The surface this nanobody covers on PatD, a heterocyst frequency control protein from cyanobacteria, is almost entirely helical. It holds a hydrophobic patch of methionine, phenylalanine and leucine, with glutamines and charged residues, mostly arginines, around it.

Target sequence: MLSRYQQRYQEFAQLLEGLQLQAANSVLAGGKLRQSVQQAQQFFGQQLLTLDSSDLSPVQEAQIRAYQTEISKQLQLLGMDVRFLQAARAQATATNRQTQLKSRIETLLSYCNTIVELA

Starting nanobody: QVQLQESGGGLVQAGGSLRLSCAASGSISSFQFMDWDRQAPGKQRELVATINSLGVTRYADSVKGRFTISRDNAKNTVYLQMNSLKPEDTAVYYCNAIKSLGGGTDEEYWGQGTQVTVSS

The two are predicted to dock like this:
């Protein structure tokens, strides 16, 4: 049986995996990818940062809060990656920016897995 | 309908500095991104700096460490501080704003551009 933290962060990971597929698929329109990032940002702020932490030990809470701070920063940078990818005109520039975008999604997924293990 | 007007361009010696301004006719607080793009003669337009509604910034590698984007929501203005200018920075600089409408649709606003010329 999964805790509320495990369940919500697994839902978030599914959103990020969807983004990962969109990022790998260069046929997607720019507005669609930006909207999906905004949805992930909204889910994090509305569903994850609002989770009740009263059952966590002080050590668990401190560790999870540190990862939440980093996730928040990485989600904002993810939006910037999408903006820069959509503005790329040269193929080499687009490839570099796509790689950066994919790497950031992998980092976010890693943070989600860590929170699931800590909870 | 928001209108964007760039100013602050001009001729400057290599190594010099310029500060560009982009004044908006309305509130900029709702825009997801505000950007500076540039287009040199014979080249494609490129995004050089962006700032989101929370003040988080990102830069193209070619200007990183030399250019700084900032915003002042009270004045509805975005700035680009350009230091250590190079002849390669010579371009028309455009202000751009992006508002998300939902449903995968974005609304994009552009200024008319301001010329920056860096002499060697």
């Amino acid at each position: 049986m999964l805790s509320r933290y495990q369940q919500r962060y697994q839902e978030f990971a599914q959103l990020l995996e969807g983004l990962q597929l969109q990022a790998a698929n260069s046929v997607l329109a720019g507005g669609k990818l930006r909207q999906s990032v905004q949805q992930a940002q909204q889910f994090f702020g509305q569903q994850l940062l609002t989770l009740d932490s009263s059952d966590l030990s002080p050590v668990q809470e401190a560790q999870i809060r540190a990862y939440q701070t980093e996730i928040s920063k990485q989600l904002q940078l993810l939006g910037m990656d999408v903006r820069f990818l959509q503005a790329a005109r040269a193929q080499a520039t687009a490839t570099n920016r796509q790689t950066q975008l994919k790497s950031r999604i992998e980092t976010l997924l890693s943070y989600c897995n860590t929170i699931v293990e800590l909870a | 309908q928001v209108q964007l007007q760039e100013s602050g361009g001009g001729l400057v010696q290599a190594g010099g500095s310029l500060r560009l301004s982009c004044a908006a006719s309305g509130s900029i607080s709702s825009f997801q991104f505000m950007d500076w793009d540039r287009q040199a003669p014979g080249k494609q337009r490129e995004l050089v700096a962006t700032i989101n509604s929370l003040g988080v910034t990102r830069y193209a590698d070619s200007v990183k460490g030399r250019f700084t984007i900032s915003r002042d929501n009270a004045k509805n203005t975005v700035y680009l501080q350009m230091n250590s200018l190079k002849p390669e920075d010579t371009a028309v600089y455009y202000c751009n704003a992006i508002k998300s409408l939902g449903g995968g649709t974005d609304e994009e606003y552009w200024g008319q551009g301001t010329q920056v010329t860096v002499s060697s």

The structures and effects on binding described here are a model's plausible guesses, and none has been measured. Residues are numbered sequentially along each chain, not by an antibody scheme. Each variant is made from the best design so far, called the parent sequence.

F33T replaces the binder's Phe33, which rests against target Met80 and Arg83 from CDR1. Which is predicted to bind more tightly, the variant or the parent sequence?

Prediction: The parent, by far. The threonine variant cannot be placed reliably on the target, probably because so small a side chain cannot cover what the ring did.

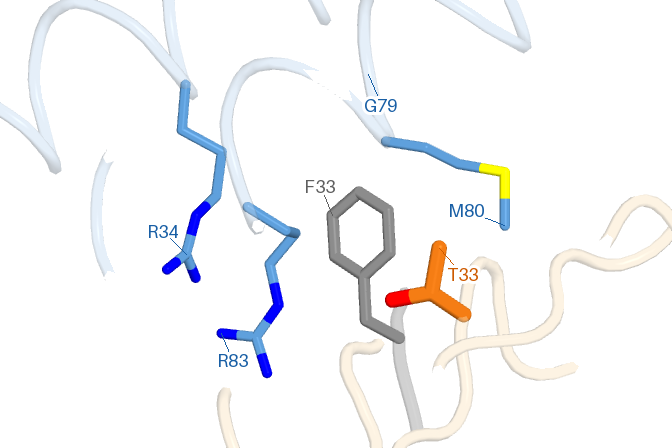
F33T near target Met80 and Arg83, with the old side chain gray, the new one orange and target residues blue. Here and below, any dashes link polar atoms that lie close in one sampled model; a bond that most other predictions lack is treated as absent in the text.

T50I and D106E change a CDR2 threonine touching target Met80 and Phe84, and a CDR3 aspartate salt-bridged to target Arg34. Does predicted binding rise?

Prediction: No, it stays flat, and neither edit is kept. Ile50 lies against target Arg83 and Phe84, while Glu106 keeps the salt bridge and adds a hydrogen bond to target Gln38, to no evident net benefit.

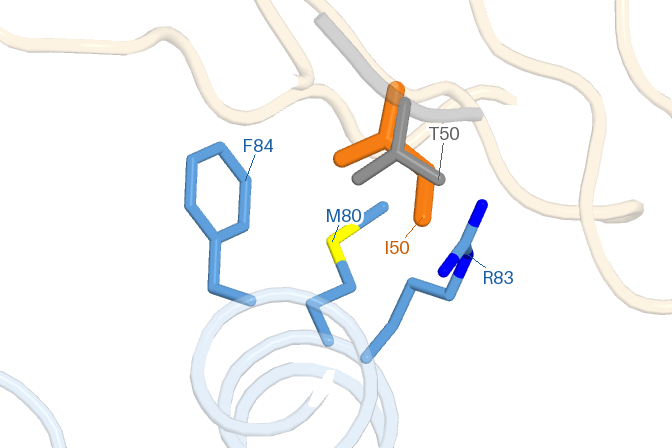
T50I with target Met80, Arg83 and Phe84.

T50W and I51D alter the same threonine and its neighbor Ile51, which only grazes target Met80. Where does this variant land relative to the parent sequence?

Prediction: Far below it. No dependable complex emerges. Tryptophan may crowd the interface, or aspartate may destabilize a position that usually faces the nanobody's core.

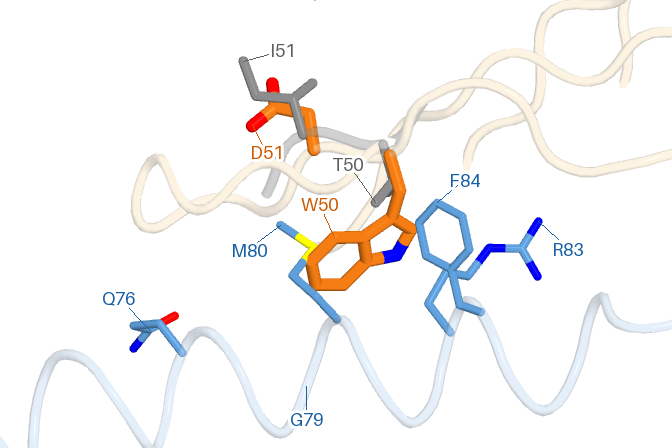
T50W and I51D laid onto the parent's pose, near target Met80, Arg83 and Phe84.

The binder's Arg58, in CDR2, lies across target Met80, Asp81 and Phe84. It forms a salt bridge with Asp81 and a hydrogen bond with target Gln100, but sits near the target's positive Arg104. How does R58M change expected affinity?

Prediction: It probably raises it a great deal, and this variant becomes the parent sequence. Met58 keeps the packing, and the binder's Tyr59 gains a backbone hydrogen bond to target Arg97, though binder Val56 leaves Met80. Relief from charge repulsion plausibly outweighs the lost polar bonds.

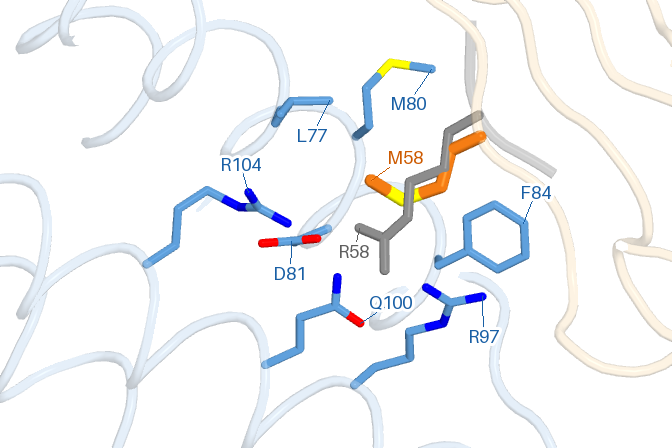
R58M among target Met80, Asp81, Phe84 and Arg104.

M58F and Y59E replace that methionine and the tyrosine whose backbone meets target Arg97. Which should bind more tightly in the model, variant or parent?

Prediction: The parent, by a wide margin. The variant has no trustworthy binding geometry, and this pair alone cannot show which edit is responsible.

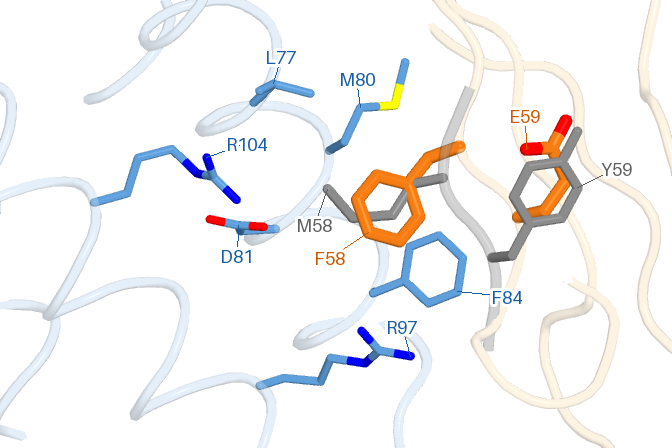
M58F and Y59E near target Met80, Phe84 and Arg97.

The binder's Asn52, in CDR2, hydrogen-bonds to target Gln76 and touches Met80. Does computed binding rise after N52S?

Prediction: No, it holds level, so the parent stays. Serine keeps the hydrogen bond, and binder Val56 settles against target Leu77 and Met80. Binder Gln32 switches from target Gln38 to Gln41, and binder Asn96 loses its bond to target Arg83. The gains and losses seem to cancel.

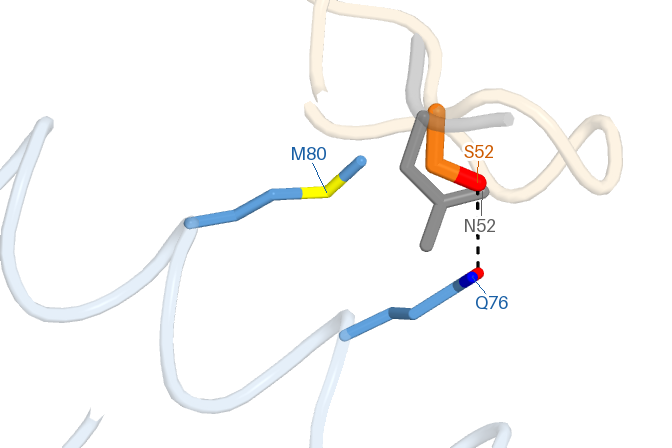
N52S beside target Gln76 and Met80, with the old binder laid onto the new pose.

Y59N changes the binder's Tyr59, backbone partner of target Arg97. Where does it land against the parent sequence?

Prediction: On par, and it is not kept. Asn59 only brushes target Phe84 and Arg97, suggesting that neither the ring nor that backbone bond is essential.

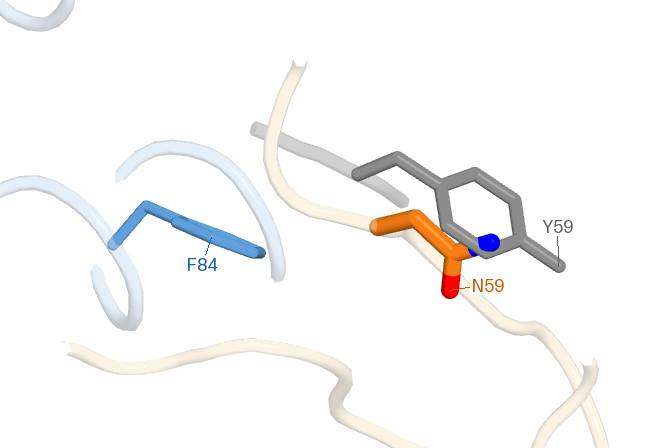
Y59N beside target Phe84.

F33Q and T50R replace binder residues that both touch target Met80 and Arg83, with Thr50 also reaching Phe84. How do they change predicted affinity?

Prediction: They probably lower it sharply. The model finds no convincing fit. Losing the ring could explain this, as could placing a long, positive side chain near Arg83.

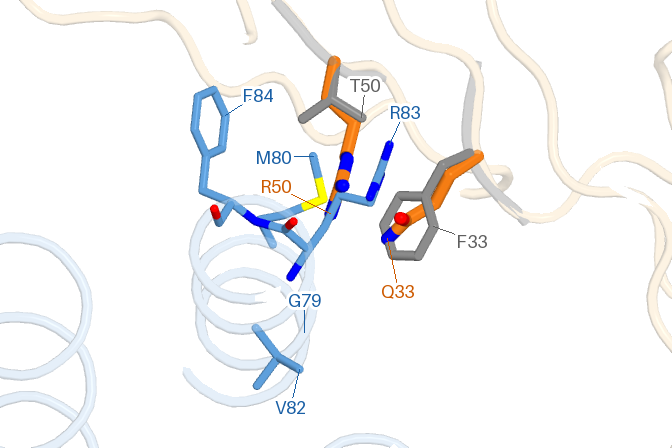
F33Q and T50R laid onto the parent's pose, near target Met80, Arg83 and Phe84.

M58F alone swaps the methionine on target Met80, Asp81 and Phe84 for phenylalanine. Is the variant or the parent expected to bind more tightly?

Prediction: The parent, by a long way. This edit is enough to leave the complex unresolved. Since both arginine and methionine fit here, the site seems to need a flexible, unbranched chain.

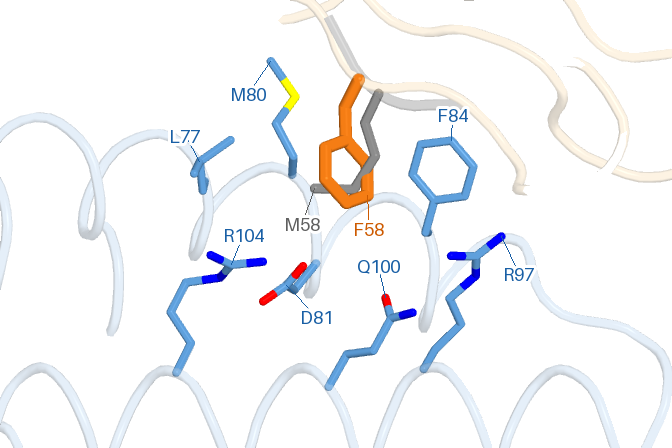
M58F among target Leu77, Met80, Asp81 and Phe84.

N52S and D106E come together, changing the binder's partners for target Gln76 and Arg34. Does predicted binding rise?

Prediction: Yes, it rises, and both edits join the parent sequence. Ser52 brings the same contact shifts as before. Glu106 rests against Arg34 and forms its salt bridge with target Arg83, perhaps thanks to its longer reach. N52S alone is neutral, so the gain likely comes from D106E or from the pairing.

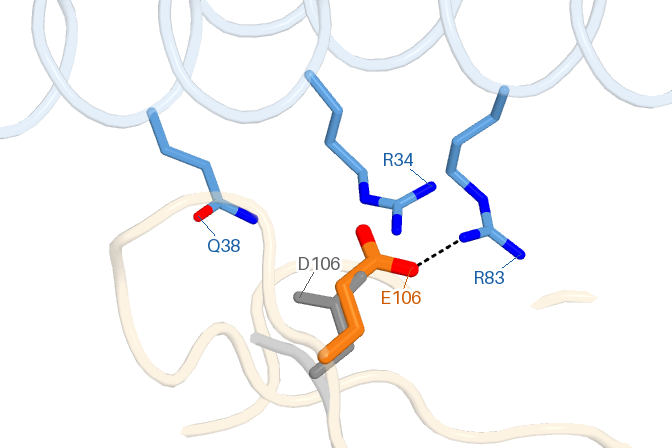
D106E with target Arg34, Gln38 and Arg83, the old binder laid onto the new pose.

F33Y adds a hydroxyl to the binder ring that covers target Gly79, Met80 and Arg83. Where does this variant stand relative to the parent?

Prediction: Level with it, so phenylalanine stays. Tyr33 covers the same residues, although binder Leu47 loses touch with target Ala87. Taken with F33T, this suggests that the ring is what matters.

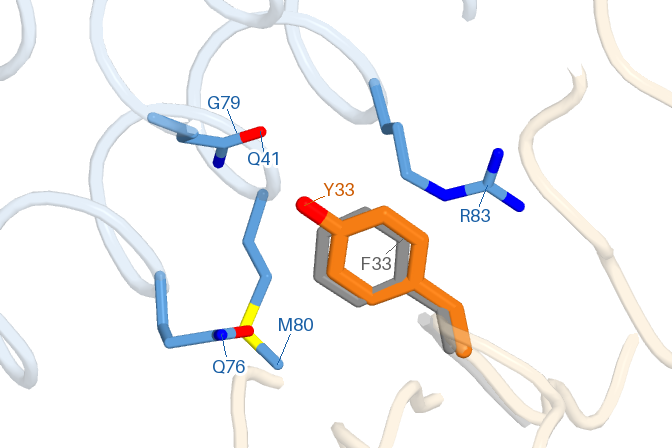
F33Y against target Gly79, Met80 and Arg83.

N96F and G104D both fall in CDR3, where Asn96 skims target Arg83 and the Gly104 backbone hydrogen-bonds to target Arg34 and Gln38. What happens to modelled affinity?

Prediction: It probably drops steeply. Phe96 leans on Arg83 while binder Phe33 loses that contact, and binder Met58 leaves target Asp81. Asp104 merely grazes target Gln35, and the backbone bonds from binder positions 103 and 104 vanish. Either a competing ring or a reshaped loop could be responsible.

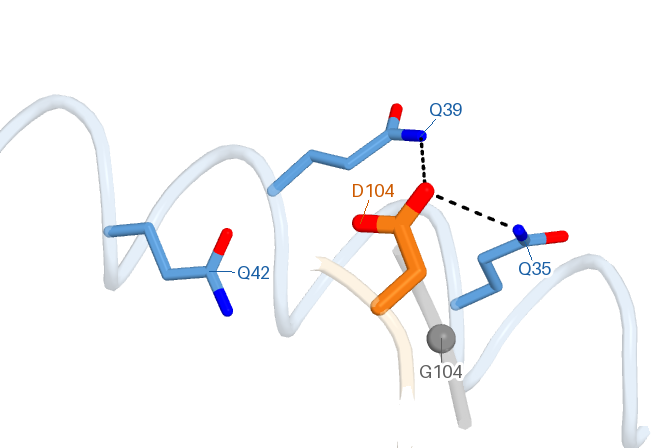
G104D near target Gln35, Gln39 and Gln42, with the old binder laid onto the new pose.

F33Y and Y59P change the ring over target Met80 and the residue whose backbone bonds to target Arg97. Which is the tighter predicted binder, variant or parent?

Prediction: The parent. Both positions keep their contacts, binder Ala60 reaches target Phe84, and binder Asp61 pairs with Arg97, while Met58 loses target Asp81. These contacts do not readily explain the decline. Since F33Y alone is neutral, suspicion falls on proline or the combination.

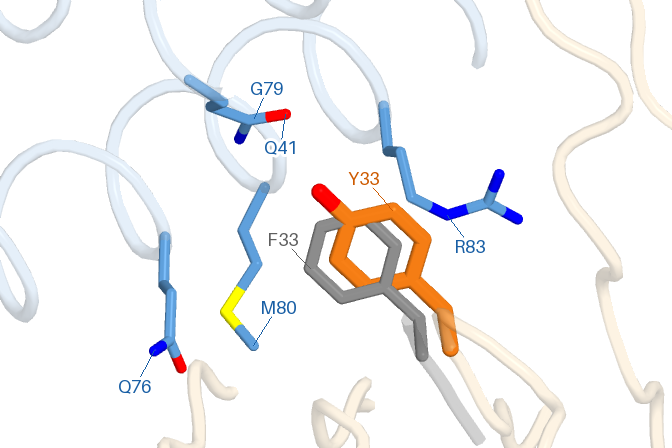
F33Y with target Gln76, Gly79, Met80 and Arg83.

The binder's Ser100, in CDR3, hydrogen-bonds to target Gln38. Is binding expected to rise after S100N?

Prediction: No, it stays about the same, and the edit is dropped. Asn100 keeps the bond and adds packing against Gln38, apparently an equivalent arrangement.

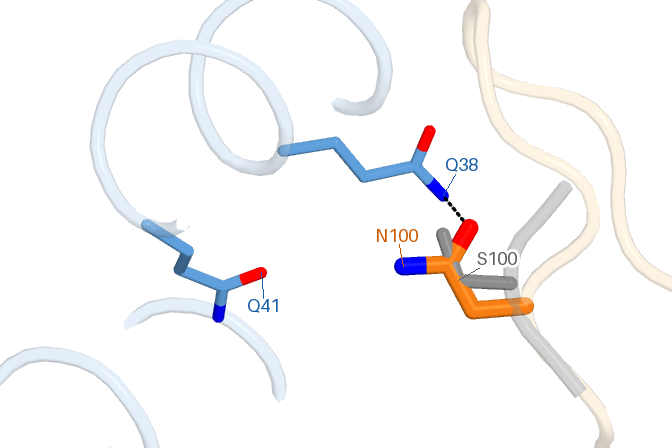
S100N beside target Gln38 and Gln41.

D35T removes the CDR1 aspartate that forms a salt bridge with target Arg83. Where does this variant land relative to the parent sequence?

Prediction: On par, leaving the parent in place. Thr35 makes no lasting contact with the target, but binder Glu108 now pairs with Arg83, which may compensate.

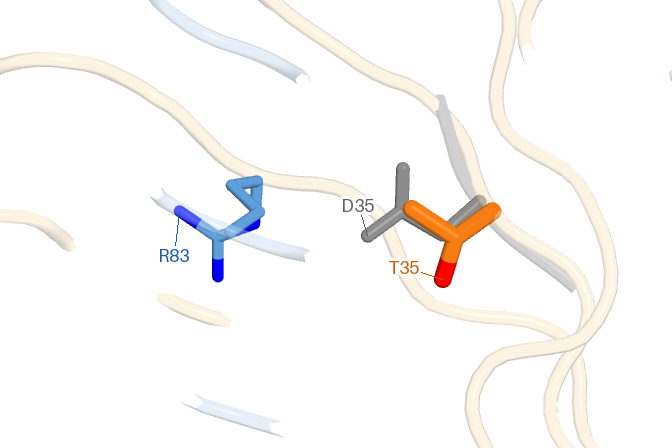
D35T beside target Arg83.

S100A and T105R alter CDR3 beside target Gln38, which Ser100 hydrogen-bonds and Thr105 hardly reaches. How do they change predicted affinity?

Prediction: They probably raise it, and both are carried forward. Ala100 gives up the hydrogen bond, while Arg105 makes one to Gln38 through its backbone. The loop may sit better this way, though neither edit can be credited separately.

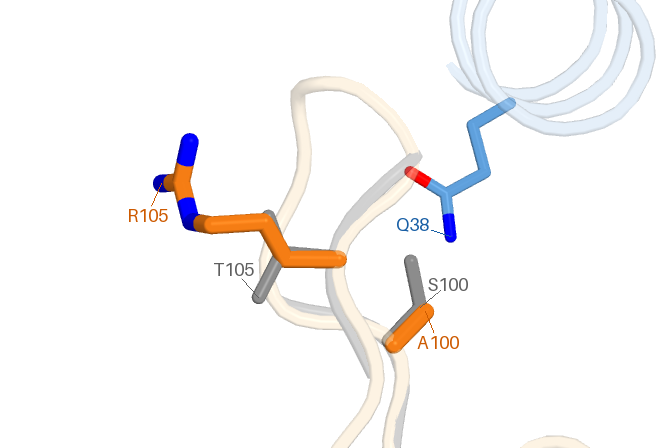
S100A and T105R around target Gln38.

F33Y and G104A change the ring on target Gly79, Met80 and Arg83, and the glycine whose backbone holds target Arg34 and Gln38. Does the model expect the variant or the parent to bind more tightly?

Prediction: The parent. Tyr33 leaves Arg83 and hydrogen-bonds to target Gln41 and the Gln76 backbone. Ala104 lies against target Gln38 and Gln39, its backbone now bonded to Gln42, and binder Met58 loses target Leu77. The added methyl may redirect the loop, but its effect is not isolated.

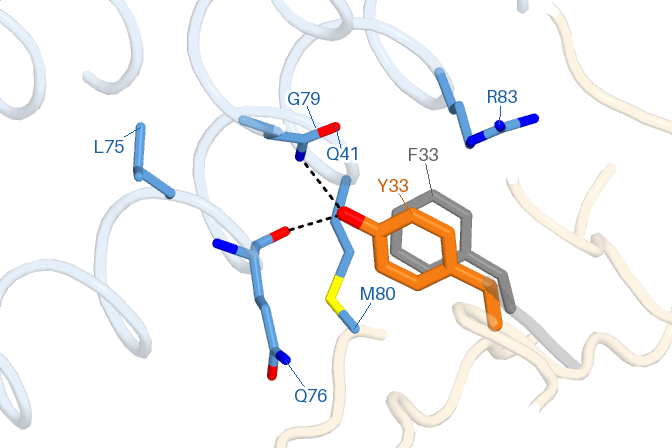
F33Y among target Gln41, Gln76, Met80 and Arg83.

The best design overall carries N52S, R58M, S100A, T105R and D106E. It has a confidently modelled interface and is predicted to bind far better than the start.

Final sequence: QVQLQESGGGLVQAGGSLRLSCAASGSISSFQFMDWDRQAPGKQRELVATISSLGVTMYADSVKGRFTISRDNAKNTVYLQMNSLKPEDTAVYYCNAIKALGGGREEEYWGQGTQVTVSS

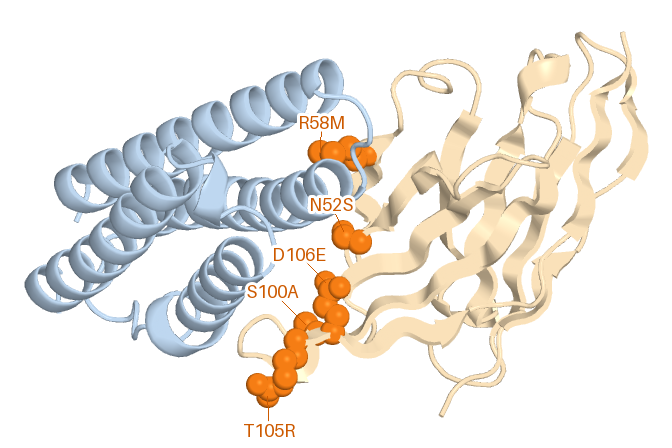
The final complex, with the target pale blue, the binder pale orange and side chains that differ from the start as orange spheres.

The predictions favor a binder that covers the target's Met80 and Phe84 patch with well-fitted, mostly nonpolar side chains. That means an aromatic ring at binder position 33 and a flexible, uncharged methionine at 58, supported by Leu47, Val56 and a modest side chain at 50. A small polar residue at 52 suits target Gln76.

Around the patch, they favor acidic partners for target Arg34 and Arg83, with binder Glu106 reaching both and Asp35 appearing replaceable. Target Gln38 is held by the backbone of binder residues 103 to 105, in a loop that does best with Ala100 and Arg105 together.

The clearest things to avoid in the binder are a small residue at 33 and either a ring or a positive charge at 58. Bulky residues at 50 or 96, aspartate at 51, proline at 59 and replacements for Gly104 also look risky, although each appears only alongside another edit.